Side-chain replacements in a minibinder against a Nocardioides protein

The target is a mycothiol-dependent maleylpyruvate isomerase metal-binding domain-containing protein from Nocardioides: MPTLQATYLRAAHTFRAVLDRVGAADLVRPVPSCPGWTVSDVVTHVLEHHEHVLGARLAGDVTGDLMATYAAAIPDDPALAATAPYDTLELTLHAWDVARALEADLRLGEDQLTFLEVLAREAGDTLYAEEGFARLEGDAADPAGLDRQGLALLPFGRREDATA

The starting design is a 67-residue minibinder: GLSPKERDRQARLEVLEKELQEAFERHFAVYRELSKRPMTEENKARVLATLMEYILKARAYFAVADE

Predicted starting complex, target first:
């Protein structure tokens, strides 16, 4: 069973791989799964969150590689370890969000899909509490025609392309 | 001990890591300052340019880190 640190790093590497595809013109693309946001907004959100979390804990030694710094701290920082599953989730989902905005097909690995499935099951209705995810309804929630990844994304308000 | 090749790689990584950190700090300094103002086309372009610089520095860093 992968460690929390390894699971976080897998998500960070997935997000980095998507960023490797982003050019300057892509930064203004709207992100369909994050209404009102562009690619630049999603990327800045991820970076700002990591700077905020790490800046408070690692004053004076934050490197430019914020995600490596985050991952290195997980084993020895119980408060960070407690939030790391949700930051792993955010990295995974936002990698998918940006990939979709780039019209790229991001395929998550089996371990990443298992992580999403377990997290959604364990969180249950708390996903939709105040400040949580939007619950998909009606046709948007229909599981028909979705593969494992499509099904794993539904609890988090993300629907892969459906027939028009 | 590190070989000469590995010492060179490590030295390049240290430079690139510092450049990546500086690009990160620059982007957020610009982003925070301009978020207090109406987002004109010029302000938007400045924010986007610093973000792209960060992305490019990250690519350079990871190309060496992943060797």
């Amino acid at each position: 069973m992968p460690t929390l640190q390894a699971t976080y790093l897998r998500a960070a590497h997935t997000f980095r791989a998507v960023l490797d595809r982003v050019g300057a013109a892509d930064l203004v693309r709207p992100v369909p799964s994050c209404p009102g946001w562009t690619v630049s907004d999603v990327v800045t959100h991820v970076l700002e969150h990591h700077e905020h979390v790490l800046g408070a804990r690692l004053a004076g030694d934050v490197t430019g590689d914020l995600m490596a710094t985050y991952a290195a701290a997980i084993p020895d920082d119980p408060a960070l370890a407690a939030t790391a599953p949700y930051d792993t989730l955010e990295l995974t989902l936002h990698a998918w969000d940006v990939a979709r905005a780039l019209e790229a097909d991001l395929r998550l690995g089996e371990d990443q899909l298992t992580f999403l499935e377990v997290l959604a099951r364990e969180a249950g209705d708390t996903l939709y509490a105040e400040e949580g995810f939007a619950r998909l309804e009606g046709d948007a929630a229909d599981p028909a025609g979705l593969d494992r990844q499509g099904l794993a994304l539904l609890p988090f308000g993300r629907r892969e392309d459906a027939t028009a | 001990g590190l070989s000469p090749k590995e010492r060179d790689r490590q030295a390049r990584l240290e430079v690139l890591e510092k450049e990546l950190q500086e690009a990160f700090e620059r982007h957020f300094a610009v982003y925070r300052e301009l978020s207090k103002r109406p987002m004109t086309e010029e302000n938007k372009a400045r924010v986007l340019a610093t973000l792209m610089e960060y992305i490019l520095k990250a690519r350079a860093y990871f190309a060496v880190a992943d060797e």

The binder lays two helices across a site formed by the target's largely helical stretch from Arg16 to Val28, its helix from Ser40 to Glu51, and its loop from Val62 to Asp65, together with neighbouring residues. All structures and binding effects described here are predictions, and none has been measured. Each mutant makes one replacement in the best design so far.

(1) Phe62Trp enlarges an aromatic residue on binder helix 2 that rests against target Arg16 and Asp65. Owing to this replacement, the complex is predicted to strengthen. Tryptophan keeps the same partners, while binder Leu20 reaches target Asp65, binder Tyr31 reaches target Glu48, and binder Arg59 gains a salt bridge to target Asp20. The broader ring may seat both helices more snugly. Trp62 is carried forward.

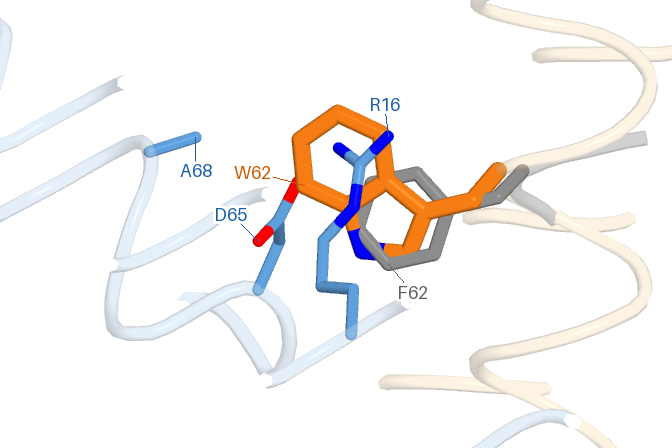
Phe62Trp, with the old side chain in gray, the new one in orange, and target Arg16, Asp65 and Ala68 in blue. Dashes in these pictures mark polar contacts in a single prediction; a bond that most other predictions lack is treated as absent in the text.

(2) Arg59Tyr replaces a helix 2 arginine that pairs with target Asp20 and hydrogen-bonds to the target backbone at Leu19, Asp20 and Val22. Its computed effect, relative to the best design so far, is to reduce binding greatly. The mutant cannot be placed reliably on the target, so its contacts are unknown. A rigid, bulky ring may not fit so close to the target backbone. Arg59 stays.

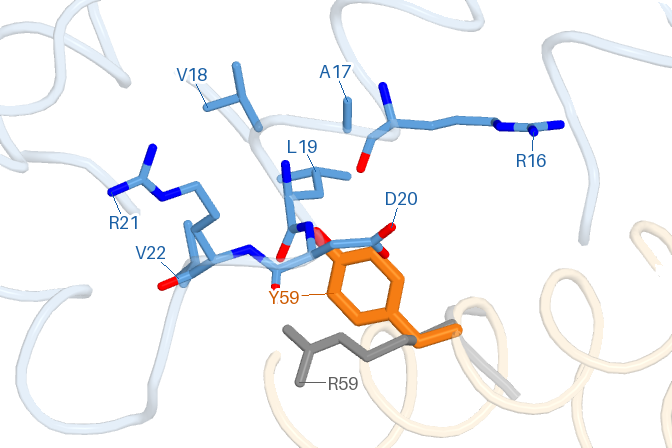
Arg59Tyr laid onto the earlier design's pose, beside target residues Arg16 through Val22.

(3) Trp62Arg puts a positive charge in place of the ring lying against target Arg16 and Asp65. This mutant is expected to bind far less strongly. No dependable bound arrangement emerges, but loss of the aromatic surface and repulsion from target Arg16 are plausible causes. Trp62 is retained.

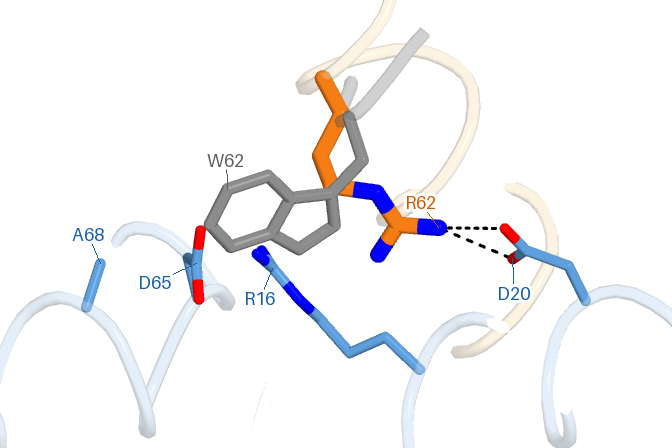
Trp62Arg with target Arg16, Asp20, Asp65 and Ala68.

(4) Leu48Asp exchanges a helix 2 leucine touching target Leu27 for a short acidic residue. In this mutant, the binder's modelled hold on the target is much stronger. Aspartate still touches Leu27 and adds a hydrogen bond to target Ser40. One turn away, binder Lys44 gains a hydrogen bond to target Thr38 and a salt bridge to target Asp41. This polar patch seems to suit a carboxylate, which may also help orient the lysine. Asp48 is carried forward with Trp62.

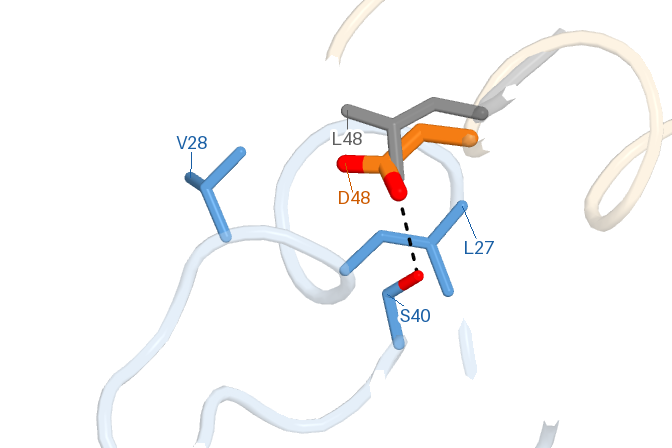
Leu48Asp with target Leu27, Val28 and Ser40.

(5) Asp66Tyr replaces the acid near the end of helix 2 that forms a salt bridge with target Arg16. When it is modelled, the complex is about as stable as before. Tyrosine lies against Arg16 and hydrogen-bonds to target Asp65, which may offset the lost charge pair. The replacement is not adopted.

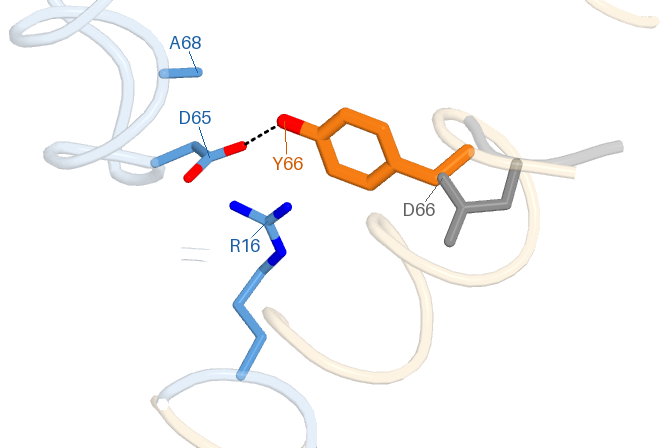
Asp66Tyr with target Arg16, Asp65 and Ala68.

(6) Gln21Phe alters a helix 1 glutamine that touches target Thr63 and hydrogen-bonds to the backbone of target Val62. Relative to the best design so far, it seems to leave predicted complex formation unaffected. The ring gives up the hydrogen bond and rests on both loop residues, apparently an even trade. Gln21 stays.

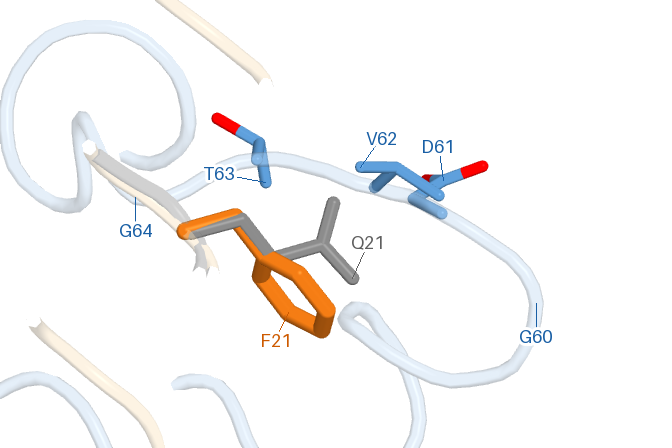
Gln21Phe with target residues Gly60 through Gly64.

(7) Asp66Gln substitutes a neutral amide for the salt-bridge partner of target Arg16. With this replacement, the modelled complex stays about as firm as before. Glutamine only grazes Arg16, so the bridge appears to contribute little, as is common for charge pairs exposed to water. Asp66 is kept.

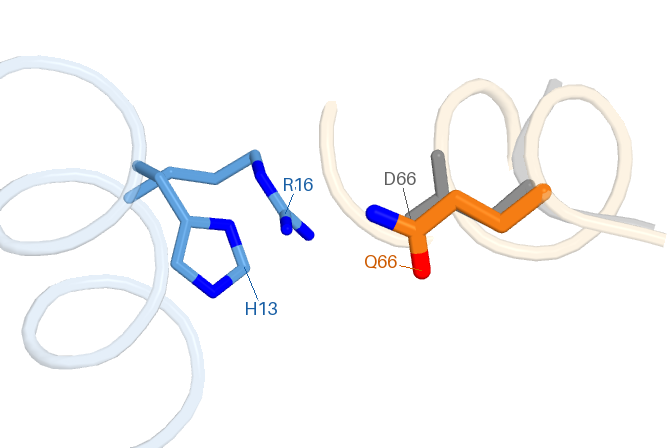
Asp66Gln with target His13 and Arg16.

(8) Met52Arg introduces a charge on helix 2 where methionine covers target Gly23, Ala24 and Leu27. What this does to predicted binding, compared with the best design so far, is reduce it. Arginine still meets Gly23 and Ala24 and hydrogen-bonds to the backbone of target Val22, but it loses Leu27. The new bond probably cannot repay the lost nonpolar contact and the cost of partly burying a charge. Met52 remains.

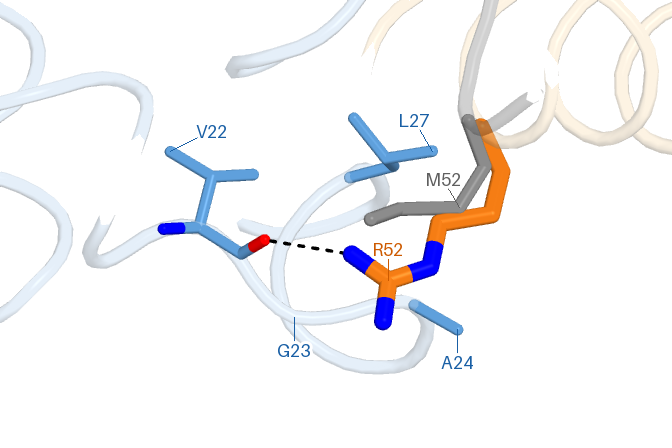
Met52Arg with target Val22, Gly23, Ala24 and Leu27.

(9) Ile55Phe enlarges a helix 2 residue that only brushes target Leu19, Val22 and Leu27. The mutant is predicted to bind less strongly. Phenylalanine makes fuller contact with these residues and reaches target Val43, so the contacts alone do not explain the loss. The ring may be too large to fit without strain. Ile55 is retained.

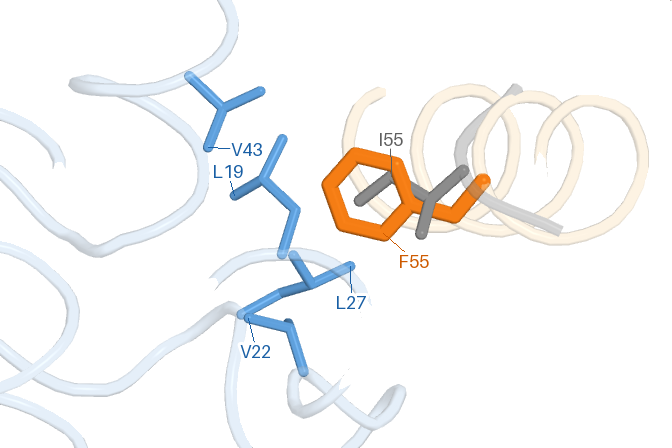
Ile55Phe with target Leu19, Val22, Leu27 and Val43.

(10) Arg59Ile puts a compact nonpolar residue in place of the arginine that bonds to target Asp20 and the surrounding backbone. The binder's computed hold on the target is essentially unchanged. Isoleucine simply leans on Asp20. Elsewhere, binder Trp62 gains contact with target Met67, and binder His27 loses its hydrogen bond to target Thr44. The arginine's polar bonds thus seem dispensable when the substitute is uncharged and modest in size. With no gain, Arg59 stays.

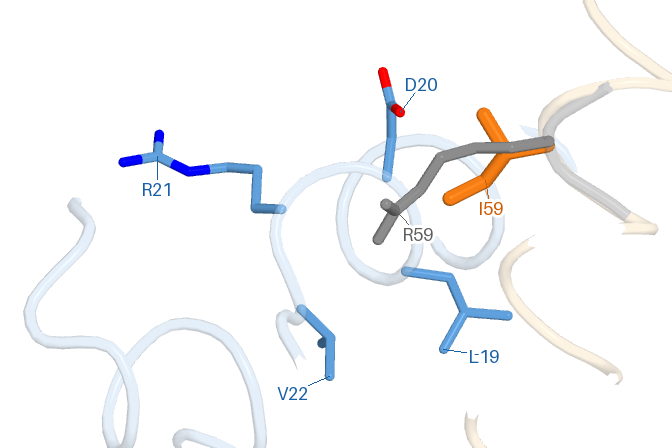
Arg59Ile with target Leu19, Asp20, Arg21 and Val22.

(11) Gln21Glu converts the amide that meets target Thr63 and the backbone of target Val62 into an acid. When this is modelled, the stability of the complex is about the same. Glutamate loses the hydrogen bond and only skims target Val62 and Gly64, again suggesting that little depends on this position. Gln21 is kept.

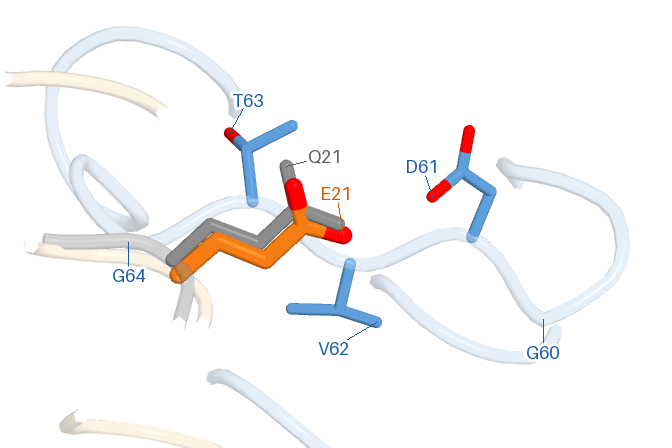
Gln21Glu with target residues Gly60 through Gly64.

(12) Ile55Tyr places a hydroxyl-bearing ring where isoleucine lightly touches target Leu19, Val22 and Leu27. Relative to the best design so far, it is predicted to disfavor complex formation strongly. Tyrosine presses on target Leu19 and Asp20 and hydrogen-bonds to their backbone and that of target Arg16. Meanwhile, binder His27 loses its bond to target Thr44, and binder Arg59 loses its bond to the Asp20 backbone. As with phenylalanine, bulk is the likely problem, here perhaps enough to shift the binder. Ile55 remains.

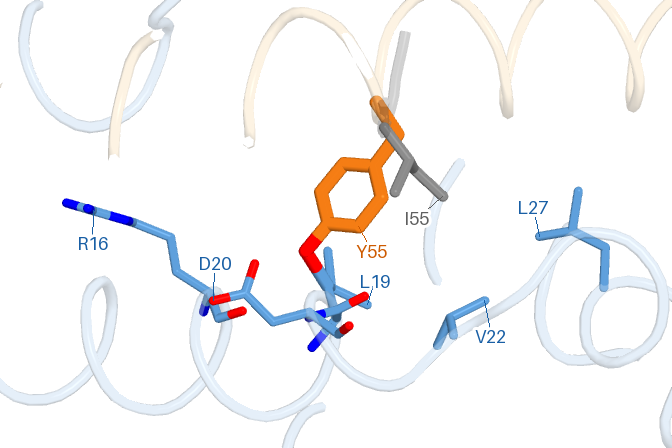
Ile55Tyr with target Arg16, Leu19, Asp20, Val22 and Leu27.

(13) Glu17Leu removes the charge from a helix 1 position that rests against target Thr63. After this replacement, the complex is expected to hold together much as before. Leucine leaves Thr63 and makes only glancing contact with target Asp61 and Asp65, consistent with a peripheral position. It is not adopted.

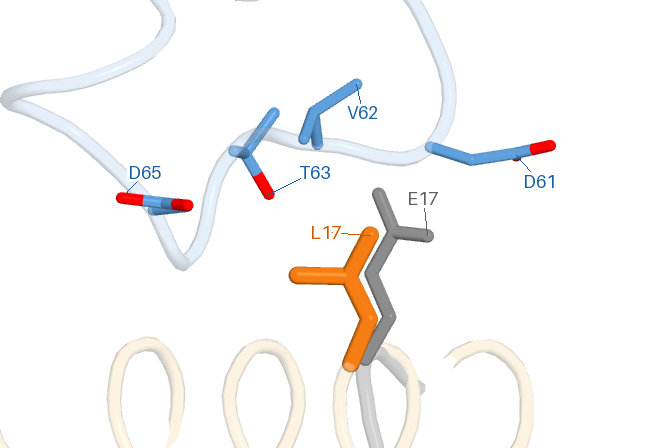
Glu17Leu with target Asp61, Val62, Thr63 and Asp65.

(14) Arg59Glu reverses the charge of the residue that pairs with target Asp20 and bonds to the nearby backbone. Its effect on predicted binding, against the best design so far, is a large reduction. Glutamate sits close to the like-charged Asp20 and makes none of the backbone bonds, and binder His27 loses its bond to target Thr44. Isoleucine gives up the same bonds without penalty, so charge repulsion is the likely cause. Arg59 is retained.

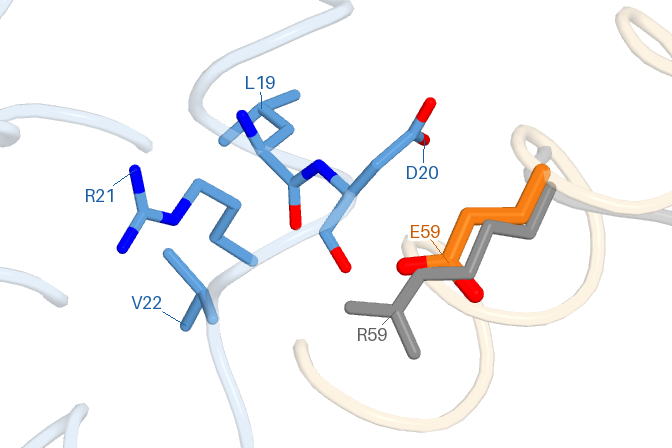
Arg59Glu with target Leu19, Asp20, Arg21 and Val22.

(15) Leu51Ser puts a small polar residue on helix 2 where leucine nestles against target Ser40 and Val43. By prediction, this mutant binds less strongly. Serine hydrogen-bonds to Ser40 but no longer reaches Val43, suggesting that nonpolar coverage is worth more here than the added bond. Leu51 stays.

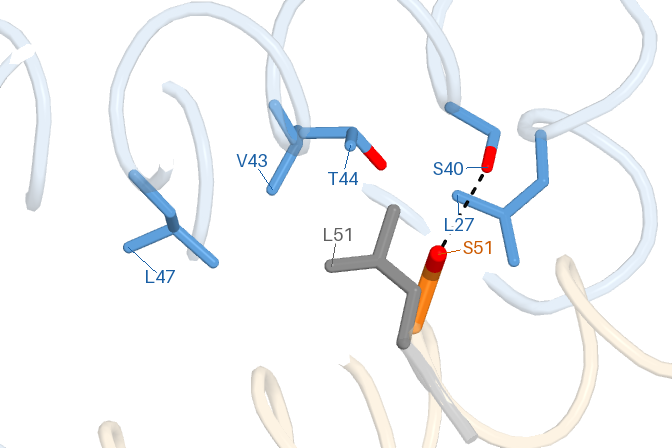
Leu51Ser with target Leu27, Ser40, Val43, Thr44 and Leu47.

(16) Phe28Met exchanges a helix 1 ring, which in the best design so far touches target Glu48, for a flexible side chain. In this mutant, the binder's predicted hold on the target is stronger. Methionine keeps Glu48 and also reaches target Glu51, perhaps because it follows the surface of the target helix more closely than a rigid ring can. Met28 is carried forward with Asp48 and Trp62.

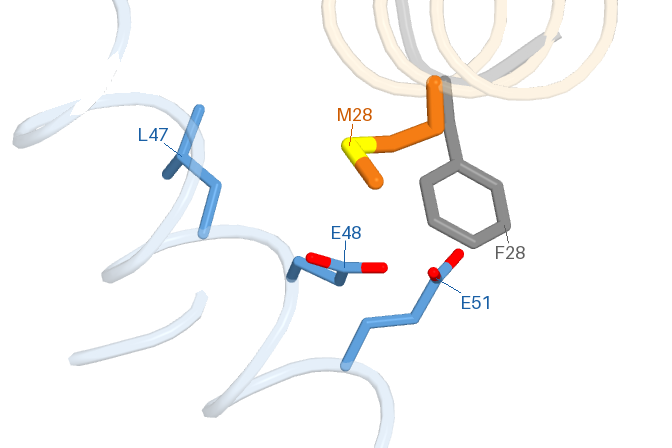
Phe28Met with target Leu47, Glu48 and Glu51.

(17) Glu17Leu, now made in the design containing Met28, again replaces the glutamate that touches target Thr63. When it is modelled, the complex is essentially unaffected. Leucine now lies against target Val62, Gly64 and Asp65, and binder Gln21 gains packing against Gly64. However, binder Leu20 loses Asp65, binder Phe24 loses Gly64, and binder Tyr54 loses its hydrogen bond to the Gly64 backbone. Gains and losses along the target loop appear to cancel, and Glu17 is kept.

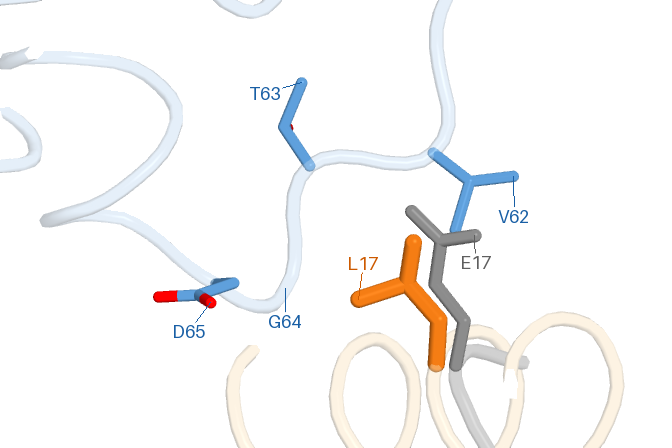
Glu17Leu with target Val62, Thr63, Gly64 and Asp65.

The best design overall is Phe28Met/Leu48Asp/Phe62Trp, which has a confidently modelled interface and is predicted to bind far better than the start: GLSPKERDRQARLEVLEKELQEAFERHMAVYRELSKRPMTEENKARVDATLMEYILKARAYWAVADE

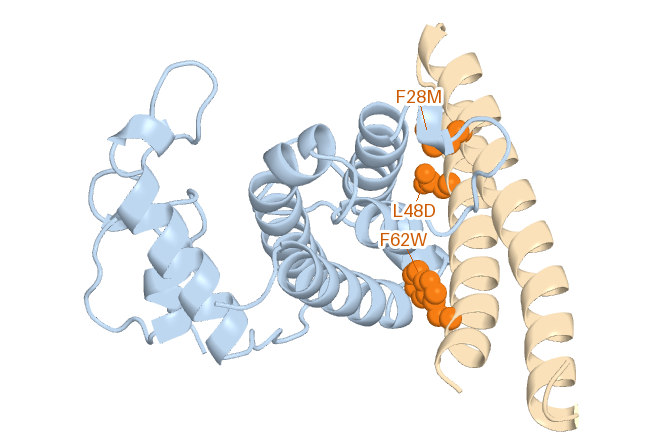
The whole final complex, with the target in pale blue, the binder in pale orange, and the side chains that differ from the start as orange spheres.

Against this target, the predictions favor a binder whose helix 2 combines polar anchoring with well-fitted nonpolar side chains. The largest gain comes from aspartate at position 48, which bonds to target Ser40 while binder Lys44 engages target Thr38 and Asp41. Leucine is preferred at 51, against target Val43, and methionine at 52, against target Leu27. Position 55 favors isoleucine over either ring tried, position 59 accepts arginine or isoleucine beside target Asp20, and position 62 does best with tryptophan against target Arg16 and Asp65. On helix 1, flexible methionine at 28 suits target Glu48 and Glu51. Binder Phe24, His27, Arg32 and Tyr54 also meet the target, though their importance is untested, while positions 17, 21 and 66 tolerate the replacements tried.

The predictions disfavor aromatic bulk at binder position 55, tyrosine or a negative charge at 59, arginine at 52 or 62, and serine at 51. At this site, an added hydrogen bond does not appear to be worth crowding the interface or giving up nonpolar contact.